The target is a bacterial DUF4440 domain-containing protein: MPHPTSPALTERDTEFCLNAASRTLERWAIAVSRGEKETLLSLYAEDAILVPTVANDVRDTRHERQRYFDSFLANEALTCELGDYSRRVSRKLGTVVVGGHYVFSYLLKGETVTIPARFLFTFEEIQGEWKITGHHSSQLA

The starting binder is a nanobody (VHH) of 115 residues: QLQLVESGGGLVQAGGSMRLSCAASRNINKFLLGWHRQAPGKQRELVAKIGLLVPHYADSVKGRFTISRDNTKNTVYLQMNSLKVEDTAVYYCAAIGFRPAQQYWGQGTQVTVSS

The two are predicted to dock like this:
Amino acid sequence: MPHPTSPALTERDTEFCLNAASRTLERWAIAVSRGEKETLLSLYAEDAILVPTVANDVRDTRHERQRYFDSFLANEALTCELGDYSRRVSRKLGTVVVGGHYVFSYLLKGETVTIPARFLFTFEEIQGEWKITGHHSSQLA
Amino acid sequence: QLQLVESGGGLVQAGGSMRLSCAASRNINKFLLGWHRQAPGKQRELVAKIGLLVPHYADSVKGRFTISRDNTKNTVYLQMNSLKVEDTAVYYCAAIGFRPAQQYWGQGTQVTVSS
């Protein structure tokens, strides 16, 4: 007898999921650039894993992510610009991975500091909203 | 390699308006764009910058200046209203890319605000 298979995304559902994940990523970059900490934290799933550029610790609770962003968002005139990125959907699991580049810019005593970096984000739909479930960032050498 | 050329500067009376343009030699949609200025004897300072359509302004120009970009024309603009004598400076266009050492500057355009 046939074994059951997991539901897979249709091609239309695939495009919807890819676009939904991209919108959450864009909201993330905007929230960083506006210093909107509560909005930023709300884009992460409760159990999301953040592995940030400038700290050695993994941030896998909302409290630890909040501590990281308290420091990061304190940078004067911080902005984020998204570069090129690639997207993939797991048709079987309904998850999206996005990988690419972004650049952060902020002021230190009137001088512009730039931090070009690479990212990998994972997304899934949780209670009707597309949330970040994983986020790794590494600074370019 | 990205070349930036500013235009639109000149002499204007206090209270007046002026629009600066910065033409880029190639596609700017992957750059963080900005305007800086340097008055005589002063350090260069940020005036405005724009990323994902979320602009940021120096406190001294908030409400008076507007930065915008037109990616189809590879141009960034600075609309300057309610100009003050202290806005007198050379204005520079800047672009920051996504790789180390990708920071490009124009040669500047003079803005002089007379009382």

Numbering runs sequentially along each chain and follows no antibody scheme. The site lies mainly on target strands, taking in T79 to D84, H101 to L107 and T112 to P116, along with helical residues A29, I30, S33 and R34 and loop residues A77 and L140. All structures and binding outcomes here are computer predictions, not measurements.

At the outset, the binder's CDR2 reaches the helix through L52 and V54, while its K49 hydrogen bonds to target A77 and S105. CDR1 meets target D84 and S105, framework L46 rests on target L107, and CDR3 lies across the strands.

The first variant makes the substitution H56W in CDR2, and the predicted effect is strongly positive. The histidine sits against target A77 and T79. Tryptophan keeps A77 and reaches L107 in place of T79, which now hydrogen bonds to binder K49. The larger ring probably suits this nonpolar patch, and the new bond may also help. This design becomes the current lead.

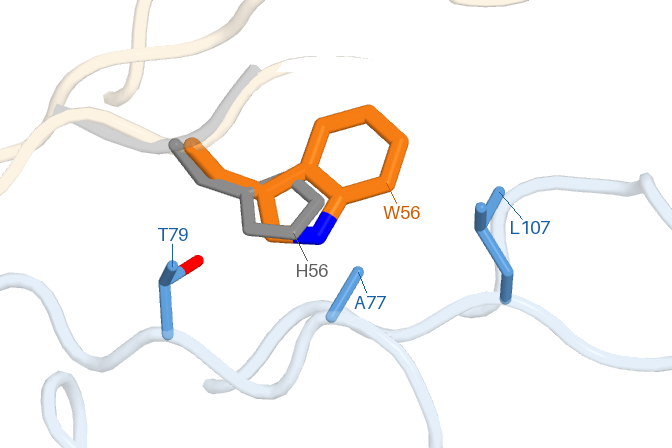
H56W is shown with the old side chain in gray, the new one in orange, and target A77, T79 and L107 in blue. Here and below, any dashes link polar atoms that lie close in one sampled model; a bond that most other predictions lack is treated as absent in the text.

Combining L32N in CDR1 with G51D in CDR2 has a strongly negative predicted effect. In the lead, both positions graze target E81, and L32 also brushes target T79 and S105. The variant cannot be placed reliably. An aspartate could crowd and repel E81, though the asparagine may share the blame. Neither is kept.

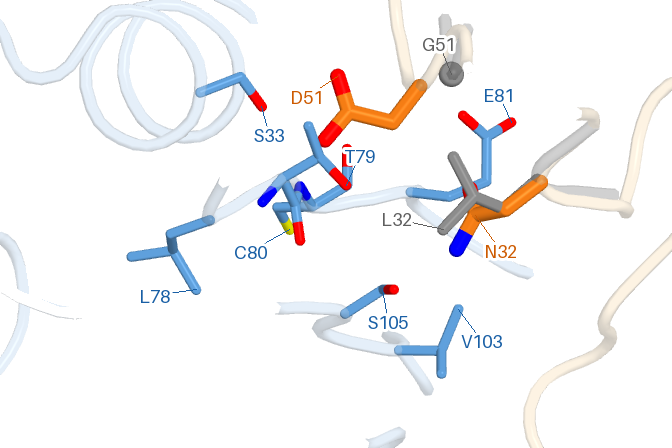
G51D and L32N are overlaid on the earlier pose, near target T79, E81, V103 and S105.

For F31S in CDR1 with G97F in CDR3, the predicted effect is also strongly negative. Binder F31 only skims target E81, as G97 does target V103, yet replacing them leaves no dependable pose. Removing one ring and adding another at a glycine may distort the loops, which these light contacts would not reveal. The lead stands.

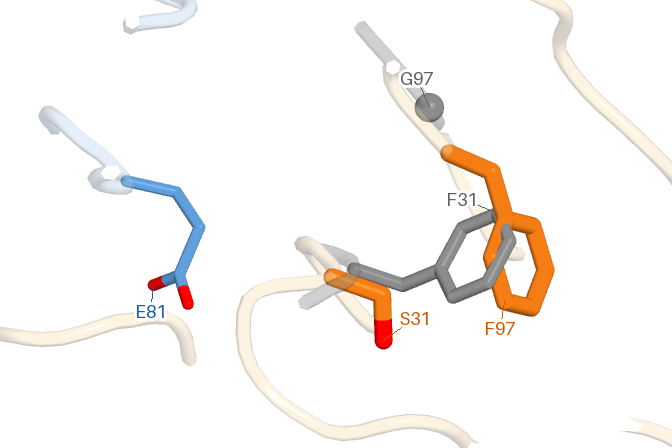
F31S and G97F are overlaid on the earlier pose, with target E81.

Next come L32I in CDR1 and F98M in CDR3, with a positive predicted effect. Isoleucine settles against target E81, which leucine only grazes. Methionine retains target E81 and V103 but gives up the ring's contacts with L82, G83, H101 and Y102. The binder shifts, bringing R99 onto target L140, while its K30, L52 and V54 leave target G83, L82 and S33, respectively. Fit may matter more than coverage here, but neither substitution can be credited alone. Both enter the current lead.

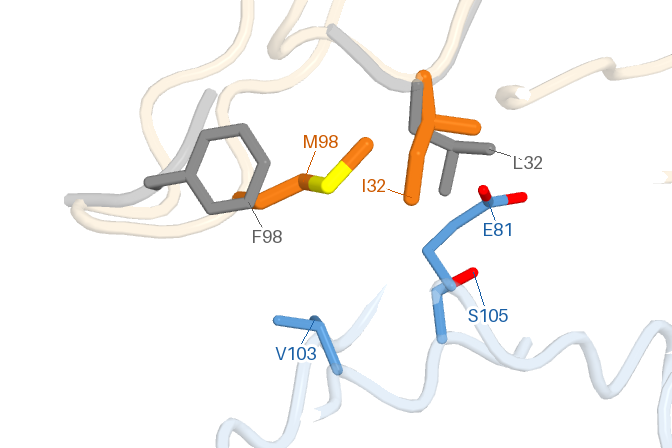
F98M and L32I appear with target E81, V103 and S105, the old binder superposed on the new pose.

R99Q, in CDR3, is neutral in the prediction. Arginine lies against target P116 and L140, whereas glutamine finds no lasting partner, so those contacts seem to contribute little. The lead keeps R99.

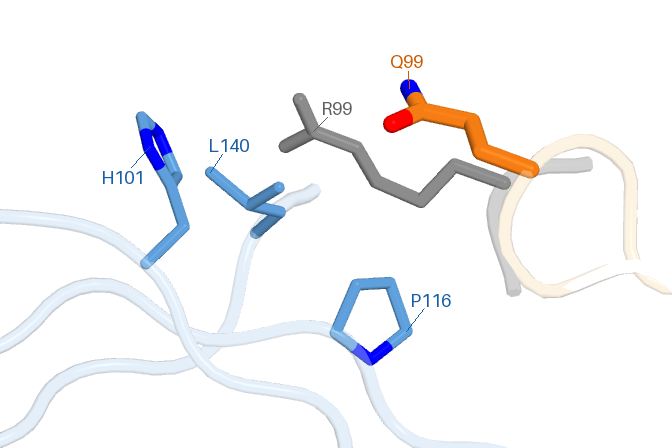
R99Q is shown beside target H101, P116 and L140.

With V54I in CDR2 and R99L in CDR3, the predicted effect is negative. Isoleucine keeps valine's contacts with target I30 and R34 and adds S33, while leucine meets target P116 and L140 as arginine does. The contacts do not explain the decline, and the pair is dropped.

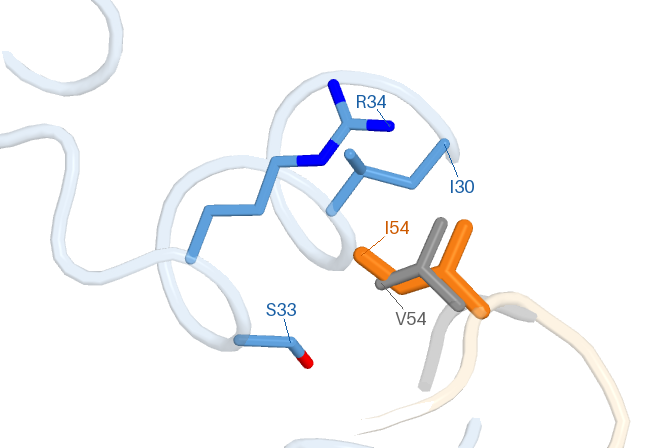
V54I faces target I30, S33 and R34.

G51M in CDR2 produces a large negative predicted effect. Methionine presses on target E81, which glycine scarcely reaches, and the binder moves, its V54 gaining target S33 and its R99 losing target L140. A side chain here probably forces a poorer fit, so glycine stays.

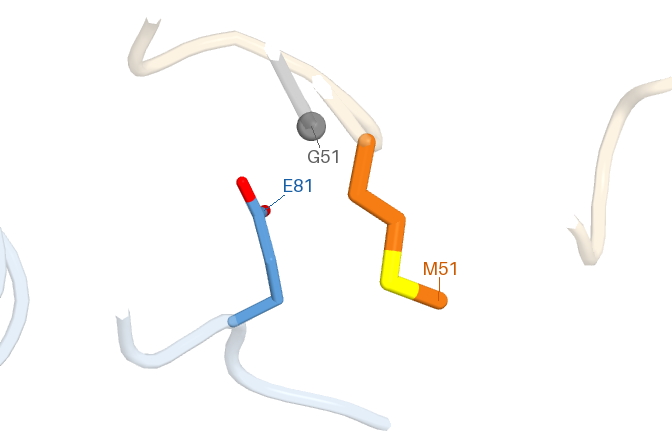
G51M is shown next to target E81.

At the same position, G51H is strongly negative in the prediction too. Glycine's light contact with target E81 gives way to a complex with no reliable arrangement, and the lead is unchanged. Together with the aspartate and methionine variants, this suggests that position 51 lacks room for these side chains or needs glycine's backbone flexibility.

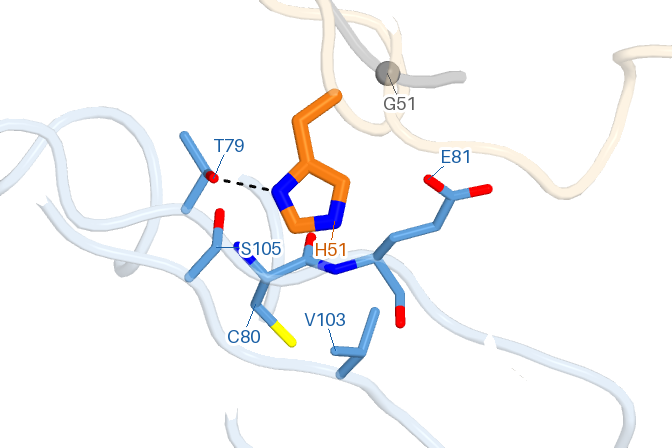
G51H is drawn among target T79, C80, E81, V103 and S105.

Pairing L52I in CDR2 with Q103L in CDR3 gives a positive predicted effect. I52 preserves the backbone hydrogen bond to target E81, adds a main-chain bond with C80, and nestles among target E26, A29, I30 and L82, a largely nonpolar spot suited to isoleucine. Binder position 103 loses its faint contact with target T112. In the shifted pose, binder K30 gains target G83, I32 gains target T79 and V103, and R99 leaves target L140. The contacts point toward I52, but the substitutions are not separated, and both join the current lead.

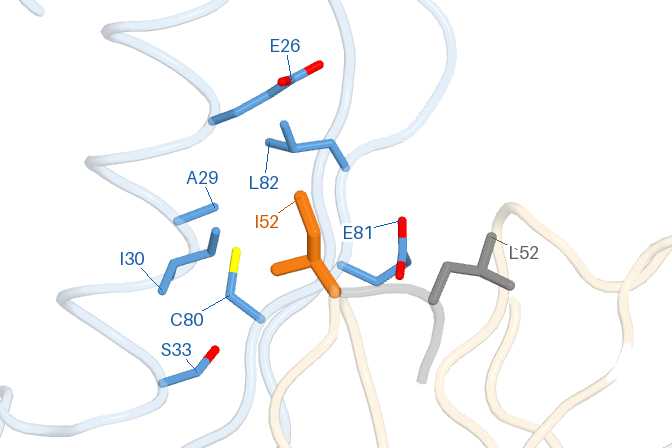
L52I is shown with target E26, A29, I30, C80, E81 and L82.

The predicted effect of K30S in CDR1 with K49Y in CDR2 is strongly negative. In the lead, K30 touches target G83 and forms a salt bridge with D84. K49 lies against target A77 and T79 and hydrogen bonds to the backbones of A77 and S105 and to the serine hydroxyl. The variant has no trustworthy pose and is discarded. Tyrosine probably cannot replace an ammonium group that donates to several acceptors at once, although K30S may contribute.

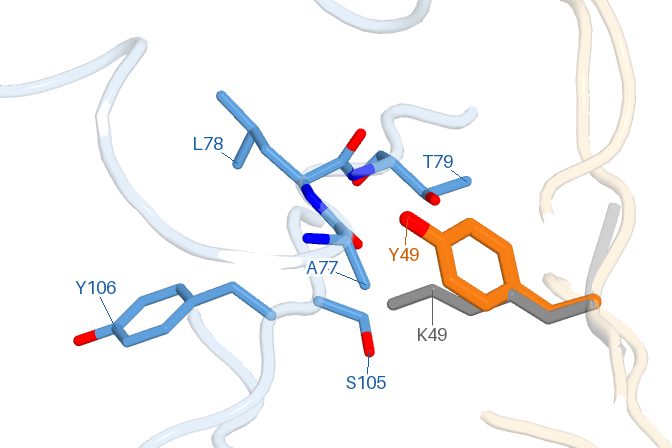
K49Y is overlaid on the earlier pose, beside target A77, T79, S105 and Y106.

On its own, L103E in CDR3 has a strongly negative predicted effect. Leucine has no persistent target contact, and glutamate just brushes target T112. Elsewhere, binder L53 gains target I30, but K30 loses target G83 and I32 loses target T79 and V103. The local contact explains little, so the cost may be indirect. The lead remains as it is.

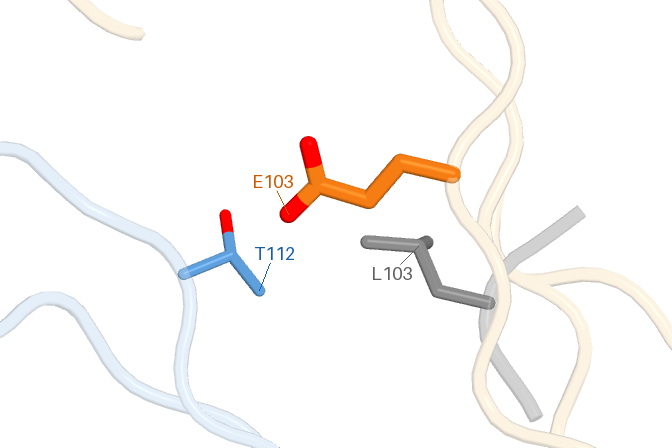
L103E is shown near target T112.

Another variant combines I52N in CDR2 with P100T and L103E in CDR3, and its predicted effect is positive. N52 gives up isoleucine's packing and the bond to target C80, keeping the backbone hydrogen bond to E81. Binder position 100 makes no stable contact before or after, and E103 again grazes target T112. The binder resettles so that its G51 and L53 backbones also hydrogen bond to target E81, with L53 resting against that residue. Binder K30 loses target G83, and I32 loses target T79 and V103.

A loop offering several backbone amides is a good partner for a carboxylate, which may outweigh the lost packing. No single substitution can claim the gain, and the effect of L103E evidently depends on what accompanies it. All three pass into the current lead.

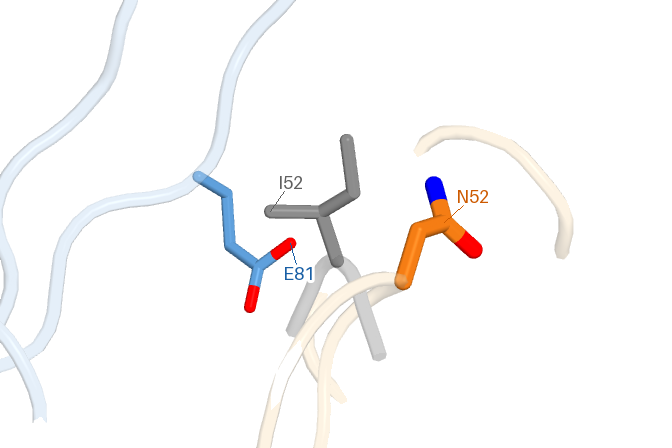
I52N appears with target E81, the old binder superposed on the new pose.

W56Y in CDR2 and R99K in CDR3 together have a neutral predicted effect. Tyrosine rests on target A77 just as tryptophan does, suggesting that either ring can serve. Lysine trades arginine's contact with target H101 for glancing ones with P116 and L140. Neither is adopted.

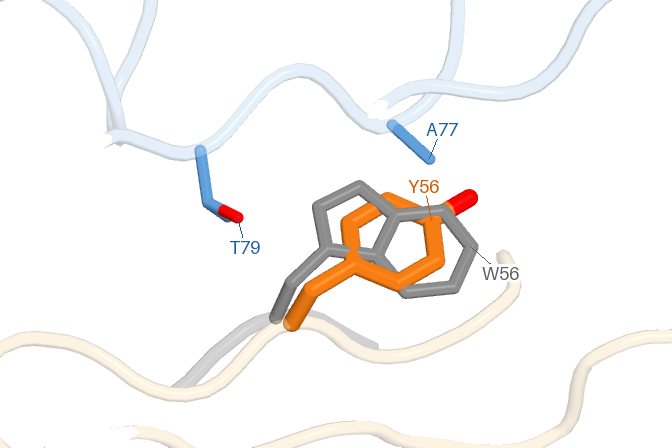
W56Y is drawn with target A77 and T79.

When L53Y in CDR2 accompanies R99P in CDR3, the predicted effect is negative. Tyrosine keeps leucine's packing with target E81 and L82 and adds A29 and I30, while proline retains target H101. Binder N52 gains packing and a hydrogen bond with target E81, and W56 reaches target L107. However, binder positions 51 and 53 lose their backbone bonds to E81, V54 leaves target I30, and I96 leaves target T112. Those backbone bonds may be worth more than the additions, though proline could also strain CDR3. The lead holds.

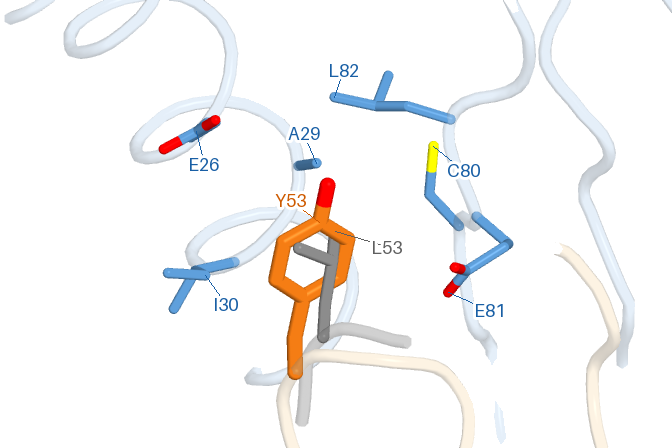
L53Y is shown with target A29, I30, E81 and L82.

A variant carrying K49L in CDR2 and R99L in CDR3 comes out strongly negative in the prediction. Leucine cannot supply K49's hydrogen bonds to target A77, T79 and S105, and no convincing pose emerges. Binder R99 contacts target H101 in the lead but is replaced in other variants without losing the pose, even by leucine, so K49L is the likelier cause. Both are set aside.

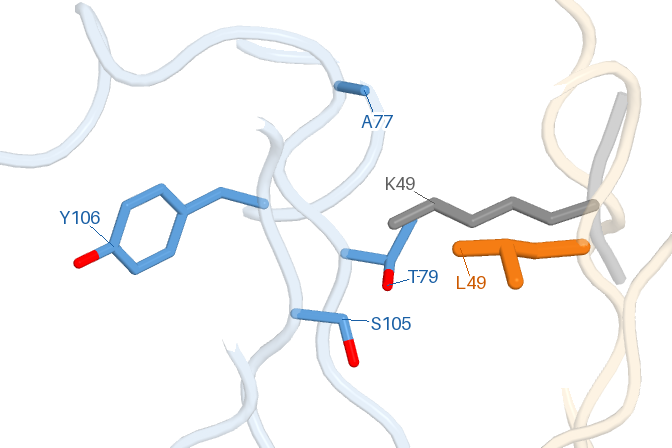
K49L is drawn with target A77, T79, S105 and Y106.

For K30R in CDR1, the predicted effect is neutral. Arginine reproduces lysine's salt bridge with target D84, as expected of another long, positively charged side chain. K30 stays in the lead.

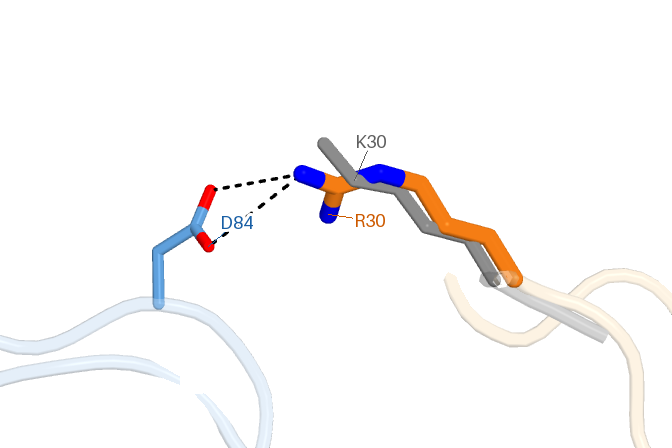
K30R is shown opposite target D84.

N29R and K30N in CDR1, with R99K in CDR3, likewise have a neutral predicted effect. Binder position 29 has no regular partner in either form. N30 loses the salt bridge to target D84, and K99 leaves target H101 to skim D84 and P116. The bridge therefore looks dispensable, unless the other substitutions compensate. The lead is retained.

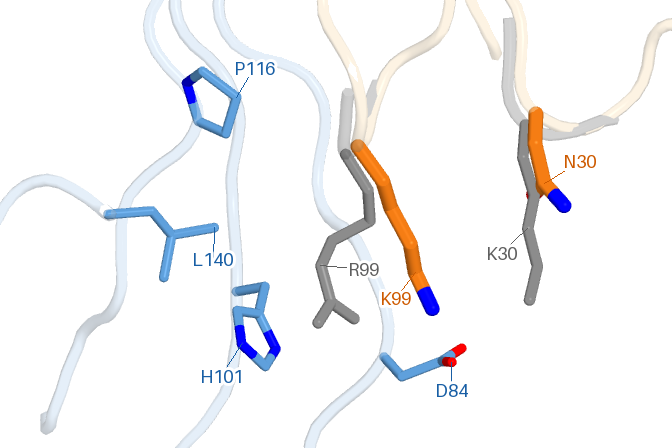
R99K and K30N appear with target D84, H101, P116 and L140.

M98G in CDR3 has a negative predicted effect. Methionine lies against target E81 and V103, and glycine holds neither. The binder shifts, with K30 regaining target G83 and I32 regaining target T79 and V103, but its G51 and L53 lose their backbone bonds to target E81, and L53 its packing there. Methionine may thus help seat CDR2 as well as making contacts of its own, and it is kept.

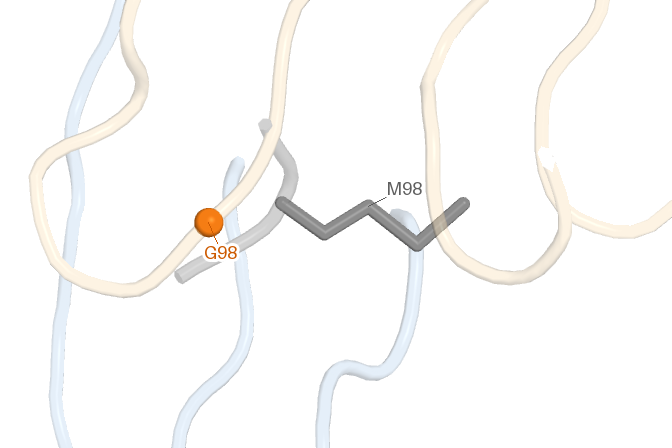
M98G is shown with the old binder superposed on the new pose.

The best design overall carries L32I, I52's replacement N52 (L52N relative to the start), H56W, F98M, P100T and Q103E. The net predicted effect against the starting nanobody is strongly positive, and the interface is modelled with confidence.

Its sequence is: QLQLVESGGGLVQAGGSMRLSCAASRNINKFILGWHRQAPGKQRELVAKIGNLVPWYADSVKGRFTISRDNTKNTVYLQMNSLKVEDTAVYYCAAIGMRTAQEYWGQGTQVTVSS

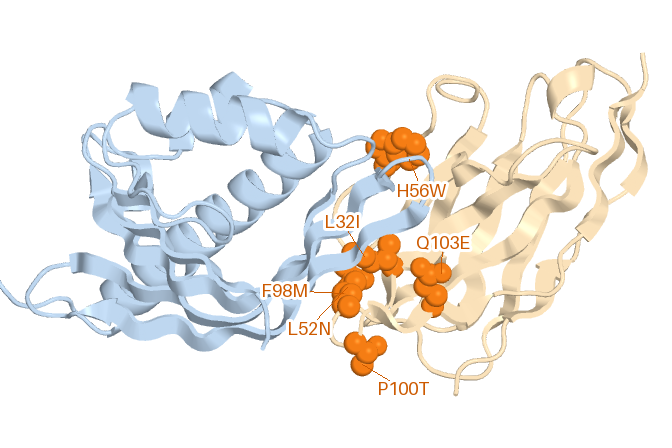
The whole final complex has the target in pale blue, the binder in pale orange, and side chains that differ from the start as orange spheres.

Against this target, the predictions favor a CDR2 whose backbone at positions 51 to 53 hydrogen bonds to target E81, achieved here with glycine, asparagine and leucine. They also favor lysine at binder position 49, donating to target A77, T79 and S105, and a large aromatic at 56, tryptophan or apparently tyrosine, over target A77. Nonpolar side chains surround these polar anchors: binder I32 and M98 on target E81, M98 also on target V103, V54 on the helix, L46 on target L107, and I96 and A101 along target T112 to P116.

Binder positions 30 and 99 appear to tolerate other polar residues. The predictions argue against adding a side chain at 51, replacing K49 or stripping the side chain from 98. They also disfavor the pairs F31S with G97F, V54I with R99L, and L53Y with R99P, and support glutamate at 103 only alongside N52 and T100. Extra contact with the helix is no guarantee of better predicted binding, particularly when the backbone bonds to target E81 are lost.